# Fitting a helical minibinder to a HIT domain-containing protein

An isoleucine sits in a loop of the target, a HIT domain-containing protein, between a serine and a leucine. This short stretch offers a binder both oily side chains and hydrogen-bonding groups. Our binder has 64 residues arranged in three helices.

Target sequence: MCVFCNKINFILENELAGAFYDTSPVNKGHMLIIPKKHKVDYFDLSIEEKIAIDKLLQEGKQLLDEKYQPDAYNIGANCGVDAGQSILHCHIHLIPRYHGDMLEPKGGVRGVIPSKHAY

Starting binder: SRRAMKIKEMNEILNKLHGKLPEEDMSELMFLFFAMASVSPDNEEEFEKLYEELKEEIKKKLSQ

In silico complex, binder last:
Amino acid sequence: MCVFCNKINFILENELAGAFYDTSPVNKGHMLIIPKKHKVDYFDLSIEEKIAIDKLLQEGKQLLDEKYQPDAYNIGANCGVDAGQSILHCHIHLIPRYHGDMLEPKGGVRGVIPSKHAY
Amino acid sequence: SRRAMKIKEMNEILNKLHGKLPEEDMSELMFLFFAMASVSPDNEEEFEKLYEELKEEIKKKLSQ
């Protein structure tokens, strides 16, 4: 497995997980955090992998706060094709949000079904 | 774009291989895929290199 470990330009990394920028970002600074082992989604992660990913989420927020000064964040994962998962390897989205990037941001992740966004 | 098309192509192939290869082989292929997909859009040469490498690694793992 580690034959290719050095081919990813990880911005953040630990023993079990790595983070890098999404090249099709929702907003500037959009990060993806992945386990190093092949796990299909969040529910396949070991407890140790979840801890490793959470540490990178914290470090990622800190780095993004410093670099881009976002106003907010969304964290999410698509678990299963019916939830929009297209790549069958677990990736956690850390999405910086900026004032005005959406007309009515209230609702947040409820917008995964657009007609259900507002409440 | 040509880059987005190649990423989509490789993703579709890898999704069809899910559960059909040993976990270690899938981990290696997914790492190489993410390496390719995370290359800066400005570095077409590195992207193409990793795209070809990913294709060759898939062929190797399927021929064993």

Every structure and effect here comes from computed predictions, not measurement. Each mutant is made from and compared with the working design, the best so far, and every substitution is in the binder.

## The Ile87 loop and the helix 3 flank

Problem: Binder Phe33, in helix 2, rests against target Ile87. Would you classify predicted binding after p.Phe33Ser as increased, decreased or unchanged?

Solution: Decreased, and Phe33 stays. The mutant cannot be placed reliably on the target. A small, polar serine probably cannot cover the isoleucine as the ring does.

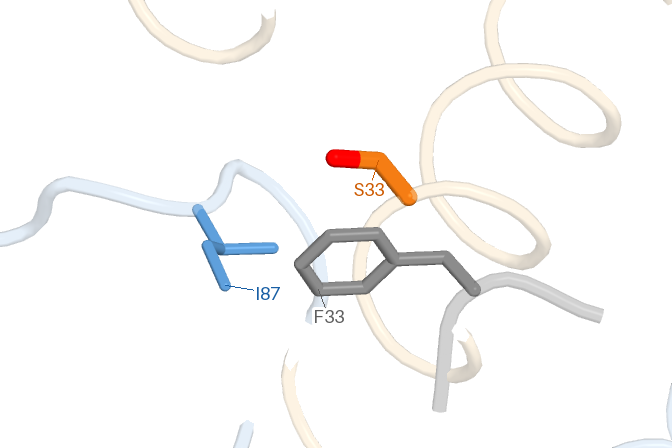
The p.Phe33Ser site, with the old side chain gray, the new one orange and target Ile87 blue. The close-ups each come from a single predicted structure, whose polar contacts are dashed; some don't hold up in repeat predictions, and the text doesn't count them.

Problem: Binder Glu57, in helix 3, lies against target Phe4. Is p.Glu57Ile predicted to strengthen or weaken binding?

Solution: To weaken it, so we keep glutamate. No dependable bound arrangement emerges, leaving the cause uncertain. Perhaps branched isoleucine fits this helical position less well than a flexible chain.

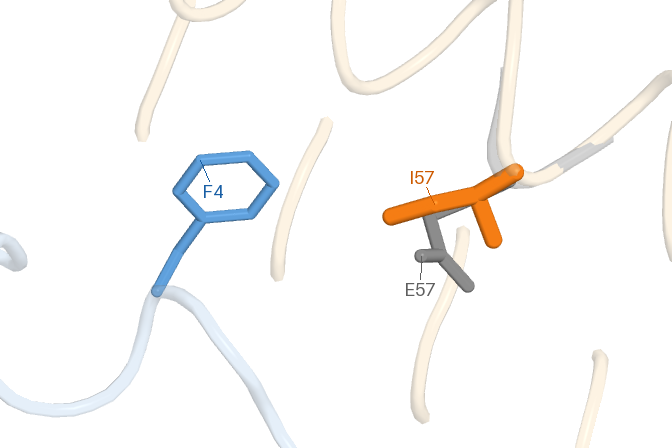
The p.Glu57Ile substitution beside target Phe4.

Problem: Binder Lys60, also in helix 3, has no consistent contact with the target. Should we worry that p.Lys60Arg might wreck binding?

Solution: No, predicted binding seems about the same, and the working design stands. Arginine keeps the positive charge and likewise finds no lasting partner. Elsewhere, binder His18 trades its contact with target Leu88 for a hydrogen bond to target His38.

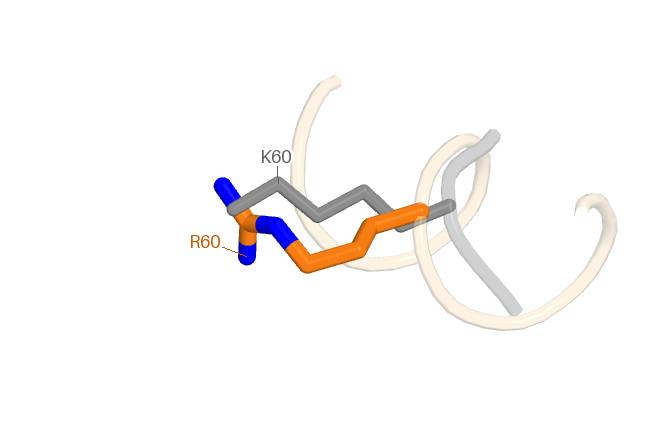
The p.Lys60Arg site, with no target residue near enough to draw.

Problem: Binder Asn15, in helix 1, hydrogen-bonds to the backbone of target Ser86 and Leu88 and leans on Leu88. Would p.Asn15Asp be preferred over the working design?

Solution: No, the working design is predicted to bind better and is retained. The mutant's placement is uncertain. Aspartate has nearly asparagine's shape, but replaces the amide's hydrogen-bond donor with a charged oxygen, probably a poor match for backbone carbonyls.

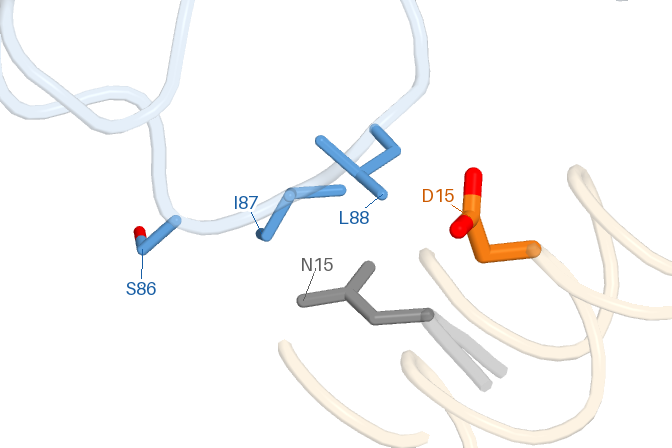
The p.Asn15Asp substitution with target Ser86, Ile87 and Leu88.

## Around Phe20, Ser86 and Ile8

Problem: Binder Ser38, in helix 2, touches target Phe20. Would p.Ser38Leu disrupt binding?

Solution: No, modelled binding looks undisturbed, and serine stays. Leucine reaches target Phe20 and Thr23, but among other shifts, binder Ala37 loses its backbone hydrogen bond to Thr23. Gains and losses may cancel.

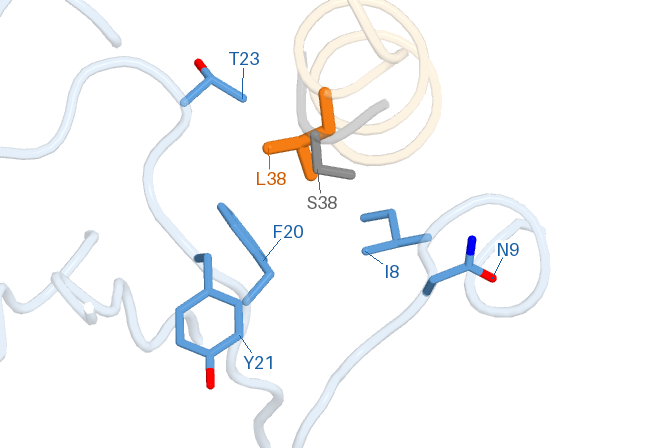
The p.Ser38Leu site among target residues including Ile8, Phe20 and Thr23.

Problem: Binder Asn11, in helix 1, hydrogen-bonds to the backbone of target Ser86 and touches Ile87. Classify predicted binding after p.Asn11Glu: increased, decreased or unchanged?

Solution: Greatly increased, and this mutant becomes the working design. Glu11 hydrogen-bonds to Ser86 and nestles against both Ser86 and Ile87. Its longer reach plausibly lets the carboxylate accept a bond from the serine hydroxyl. Binder Leu14 now meets Ile87, while binder Arg3 and His18 gain hydrogen bonds to target Thr23 and His38, respectively. Although His18 leaves target Leu88, helix 1 appears better seated.

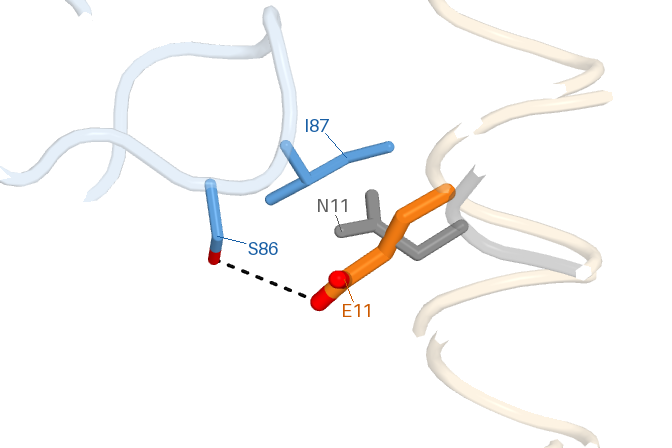
The p.Asn11Glu substitution beside target Ser86 and Ile87.

Problem: Binder Ala35, in helix 2, sits against target Lys7 and Ile8. Is p.Ala35Arg predicted to strengthen or weaken binding?

Solution: To weaken it, so alanine remains. Arg35 gives up that packing, instead hydrogen-bonding to the backbone of target Asn6 and, through its own backbone, to target Asn9. Other contacts lapse, including the bond from binder Arg3 to target Thr23. The bulky side chain may nudge the binder out of position.

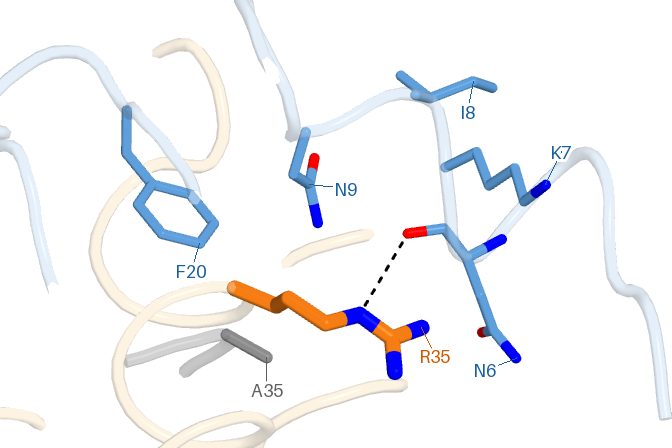
The p.Ala35Arg site with target Asn6, Lys7, Ile8, Asn9 and Phe20.

## The His38 patch and the start of helix 1

Problem: Binder Met30, in helix 2, contacts target His38, Ile87 and His89. Is there reason to fear that p.Met30Gly wrecks binding?

Solution: Yes, binding is predicted to worsen sharply, and we keep methionine. No trustworthy complex emerges. Glycine likely leaves a gap where a side chain bridges two target loops, and its flexibility may also loosen the helix.

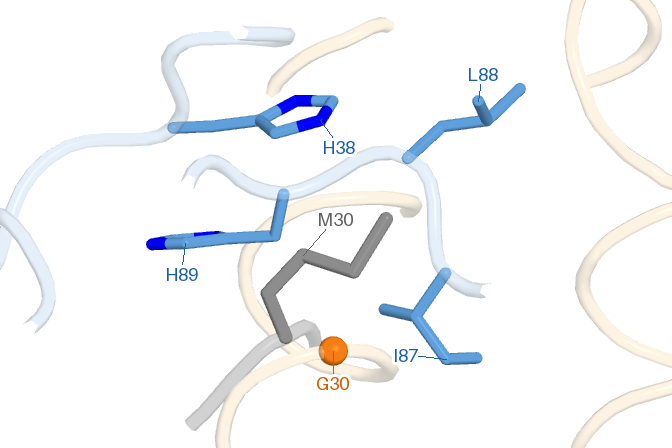
The p.Met30Gly site with target His38, Ile87, Leu88 and His89.

Problem: Binder Lys6, in helix 1, has no regular partner on the target. Would p.Lys6Glu be preferred over the working design?

Solution: Yes, it is expected to bind better, and Glu6 joins Glu11 in the working design. It makes no persistent contact either, so contacts do not explain the gain. The charge reversal might act through helix stability or longer-range electrostatics.

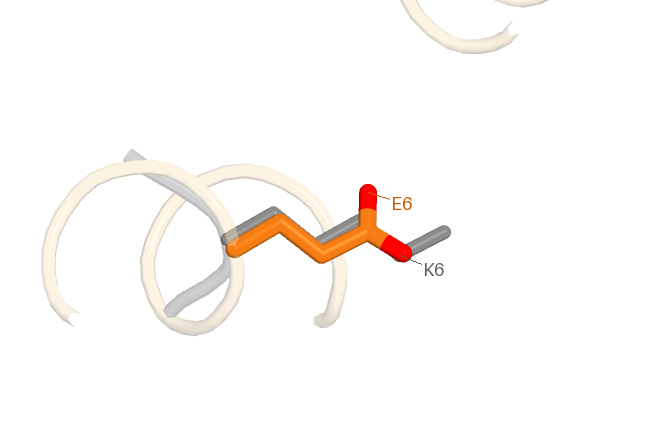
The p.Lys6Glu site, with no target residue close enough to show.

Problem: Binder Ser27, in helix 2, touches target Lys37 and His38 and hydrogen-bonds to the His38 backbone. Would p.Ser27Thr disrupt binding?

Solution: Yes, predicted binding suffers, so serine stays. Threonine preserves the hydrogen bond and the Lys37 contact but no longer lies against His38. Its extra methyl group may hinder a close approach.

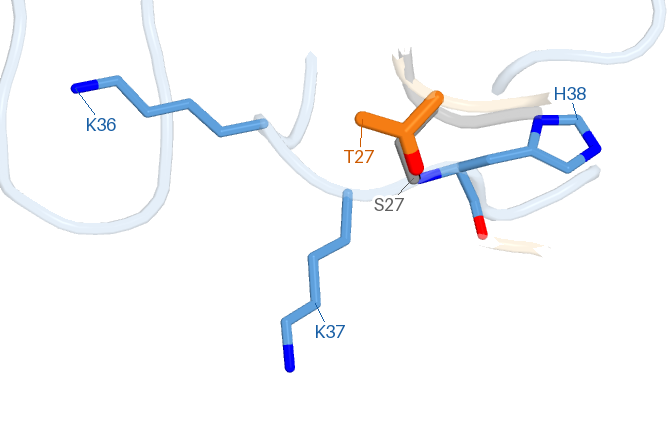
The p.Ser27Thr substitution with target Lys36, Lys37 and His38.

## The hydrophobic pocket and its surroundings

Problem: Binder Phe34, in helix 2, sits among target Phe20, Ile34, Ile87, His89 and His91. Does p.Phe34Leu leave predicted binding increased, decreased or unchanged?

Solution: Greatly decreased, and the ring is retained. The mutant finds no convincing position on the target. Leucine is hydrophobic too, which suggests that this pocket needs phenylalanine's size or flat aromatic face.

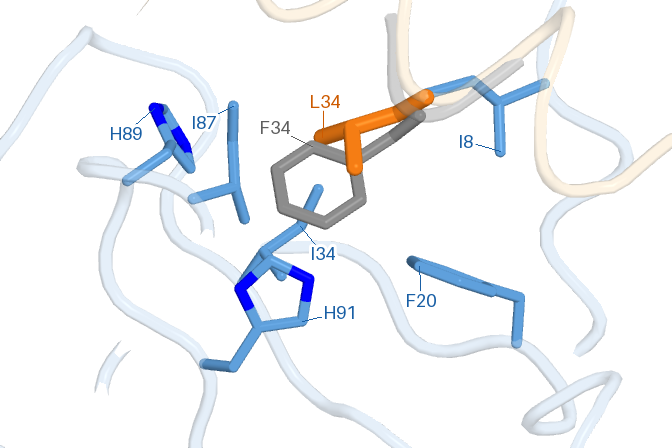
The p.Phe34Leu site with target Ile8, Phe20, Ile34, Ile87, His89 and His91.

Problem: Binder Glu28, in helix 2, lies along target Val3 and Phe4. Should we expect p.Glu28Val to strengthen or weaken binding?

Solution: It is predicted to weaken it, and we set the mutant aside. Valine touches Phe4 but misses Val3. Its shorter reach and lower helix preference probably outweigh any benefit of being oily.

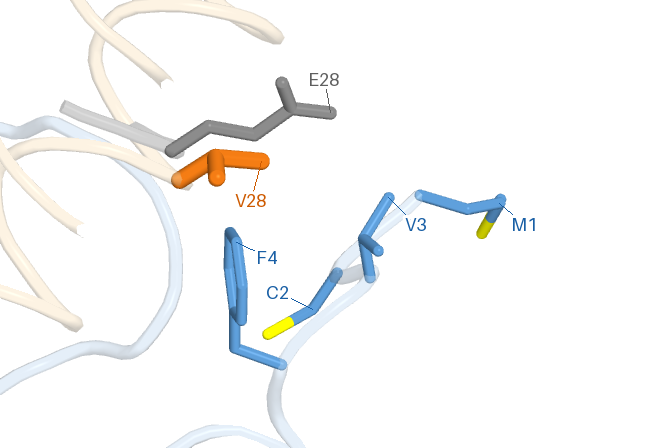
The p.Glu28Val substitution near target Met1, Cys2, Val3 and Phe4.

Problem: Binder Pro41, in the loop after helix 2, rests on target Thr23. Should we worry about binding with p.Pro41Glu?

Solution: Yes, predicted binding is far worse, so proline stays. Glutamate only grazes Thr23. Among wider rearrangements, binder Glu11 loses its hold on target Ser86, and binder His18 its hydrogen bond to target His38. Proline's rigidity may help align distant parts of the interface.

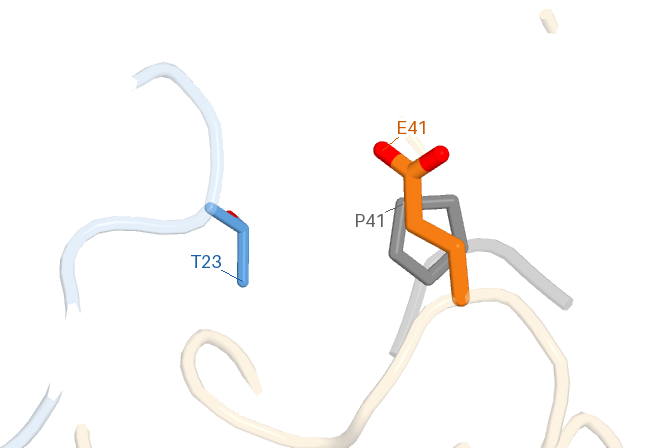
The p.Pro41Glu substitution beside target Thr23.

Problem: Binder Met26, in helix 2, leans against target His38. Would p.Met26Thr be preferred for engaging the target?

Solution: No, the working design is predicted to bind far better and stands. Threonine still touches His38, while binder His18 shifts from target Val40 to Leu88. These modest changes hardly explain so large a loss, though a short, branched residue may cover the histidine less well and support the helix poorly.

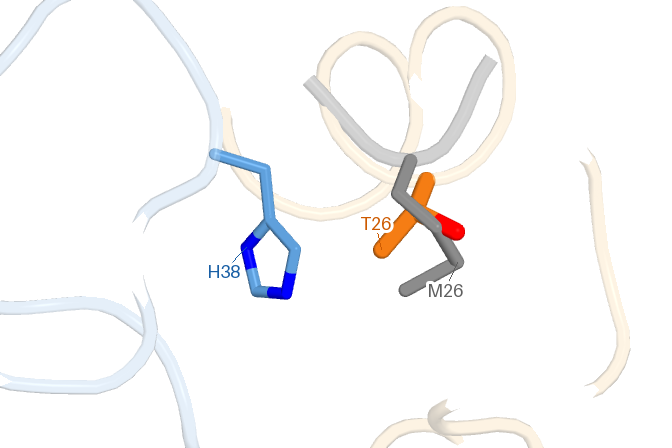
The p.Met26Thr substitution beside target His38.

Problem: Return to binder Phe34, surrounded by target Phe20, Ile34, Ile87, His89 and His91. Would p.Phe34Ile disrupt binding?

Solution: Yes, modelled binding is severely disrupted, and phenylalanine stays. The new side chain touches target Ile8, Phe20, His89 and His91 but no longer reaches target Ile34 or Ile87. As with leucine, a smaller aliphatic group apparently cannot fill the ring's place.

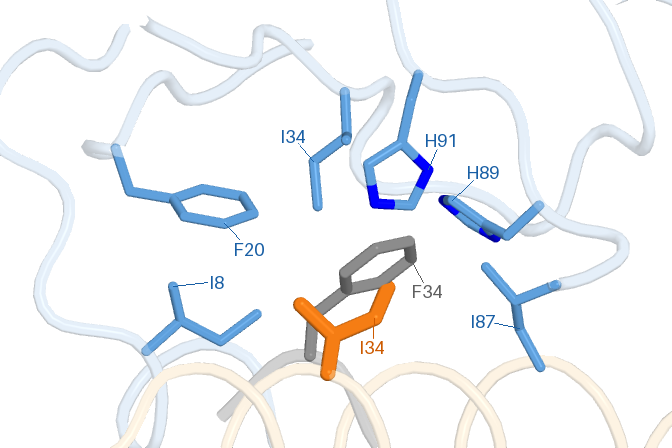
The p.Phe34Ile site with target Ile8, Phe20, Ile34, Ile87, His89 and His91.

## The Leu88 backbone and the Cys5 patch

Problem: Binder Asn15 now touches target Ile87 and Leu88 while bonding to the backbone of Ser86 and Leu88. How would you classify predicted binding after p.Asn15Glu: increased, decreased or unchanged?

Solution: Greatly decreased, so asparagine remains. The bound arrangement is again unreliable. Neither acidic replacement offers the amide's donor, which probably explains both losses, and glutamate's extra length may compound the mismatch.

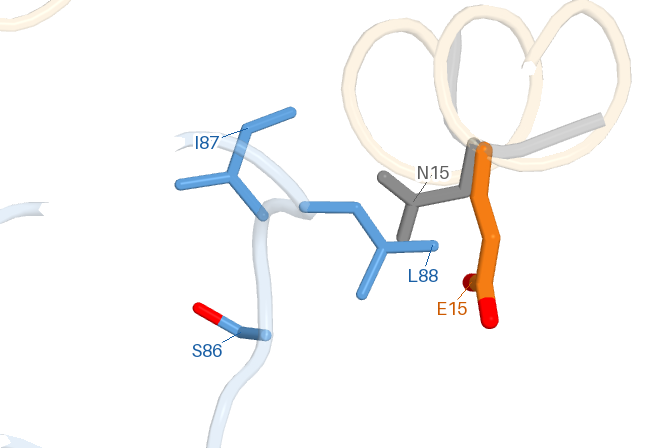
The p.Asn15Glu mutant overlaid on the earlier design's pose, with target Ser86, Ile87 and Leu88.

Problem: Binder Phe31, in helix 2, contacts target Cys2, Phe4, Cys5, Ile8, Phe10, Ile34 and Lys36. Is p.Phe31Met predicted to strengthen or weaken binding?

Solution: To strengthen it substantially, and the substitution is adopted. Methionine gives up target Phe10, keeps the other partners and adds His89, while binder Phe34 loses touch with target His91. A flexible, sulfur-containing chain may follow this uneven surface better than a rigid ring.

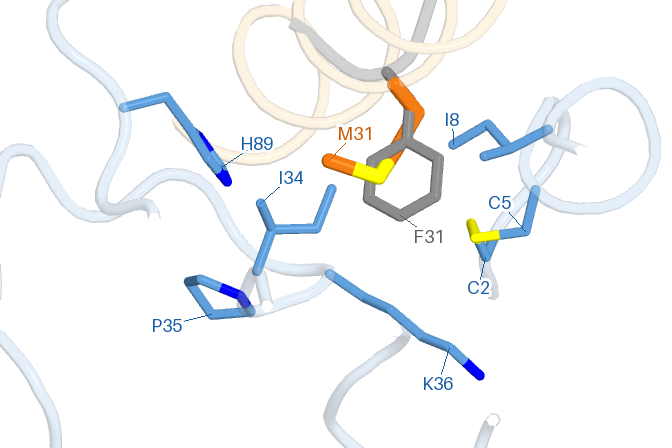
The p.Phe31Met site among target residues including Cys2, Cys5, Ile8, Ile34, Lys36 and His89.

## The whole interface

The best design overall carries p.Lys6Glu/p.Asn11Glu/p.Phe31Met. It is predicted to bind far better than the starting binder, and its interface is modelled with confidence.

Final binder: SRRAMEIKEMEEILNKLHGKLPEEDMSELMMLFFAMASVSPDNEEEFEKLYEELKEEIKKKLSQ

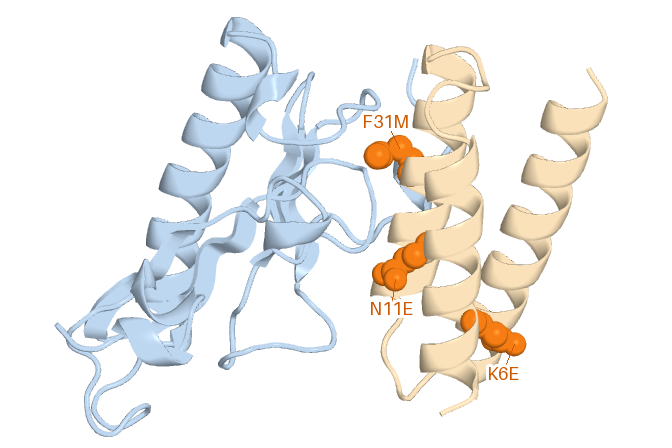
The final complex, with the target pale blue, the binder pale orange and side chains that differ from the start as orange spheres.

What, then, does this target want? Along its Ser86 to Leu88 loop, the predictions favor carefully matched polar groups on the binder: glutamate at 11 to engage the serine, and asparagine at 15, where either acid is unfavorable, to bond to the backbone.

On binder helix 2, they favor hydrophobic side chains of particular shapes. These are methionine at 26 and 30 against target His38, a pliable methionine at 31, and phenylalanine at 33 and 34 around target Ile87 and the adjoining pocket. Small residues suit binder positions 27 and 35, proline suits 41, and glutamate is preferred to lysine at 6 for reasons the contacts do not reveal.

The predictions argue against stripping the side chain from binder position 30, removing the ring at 33 or 34, or placing arginine at 35. They also disfavor the beta-branched replacements tried at helical positions 26, 27, 28, 34 and 57, even where these bring a more oily side chain next to an oily patch of the target.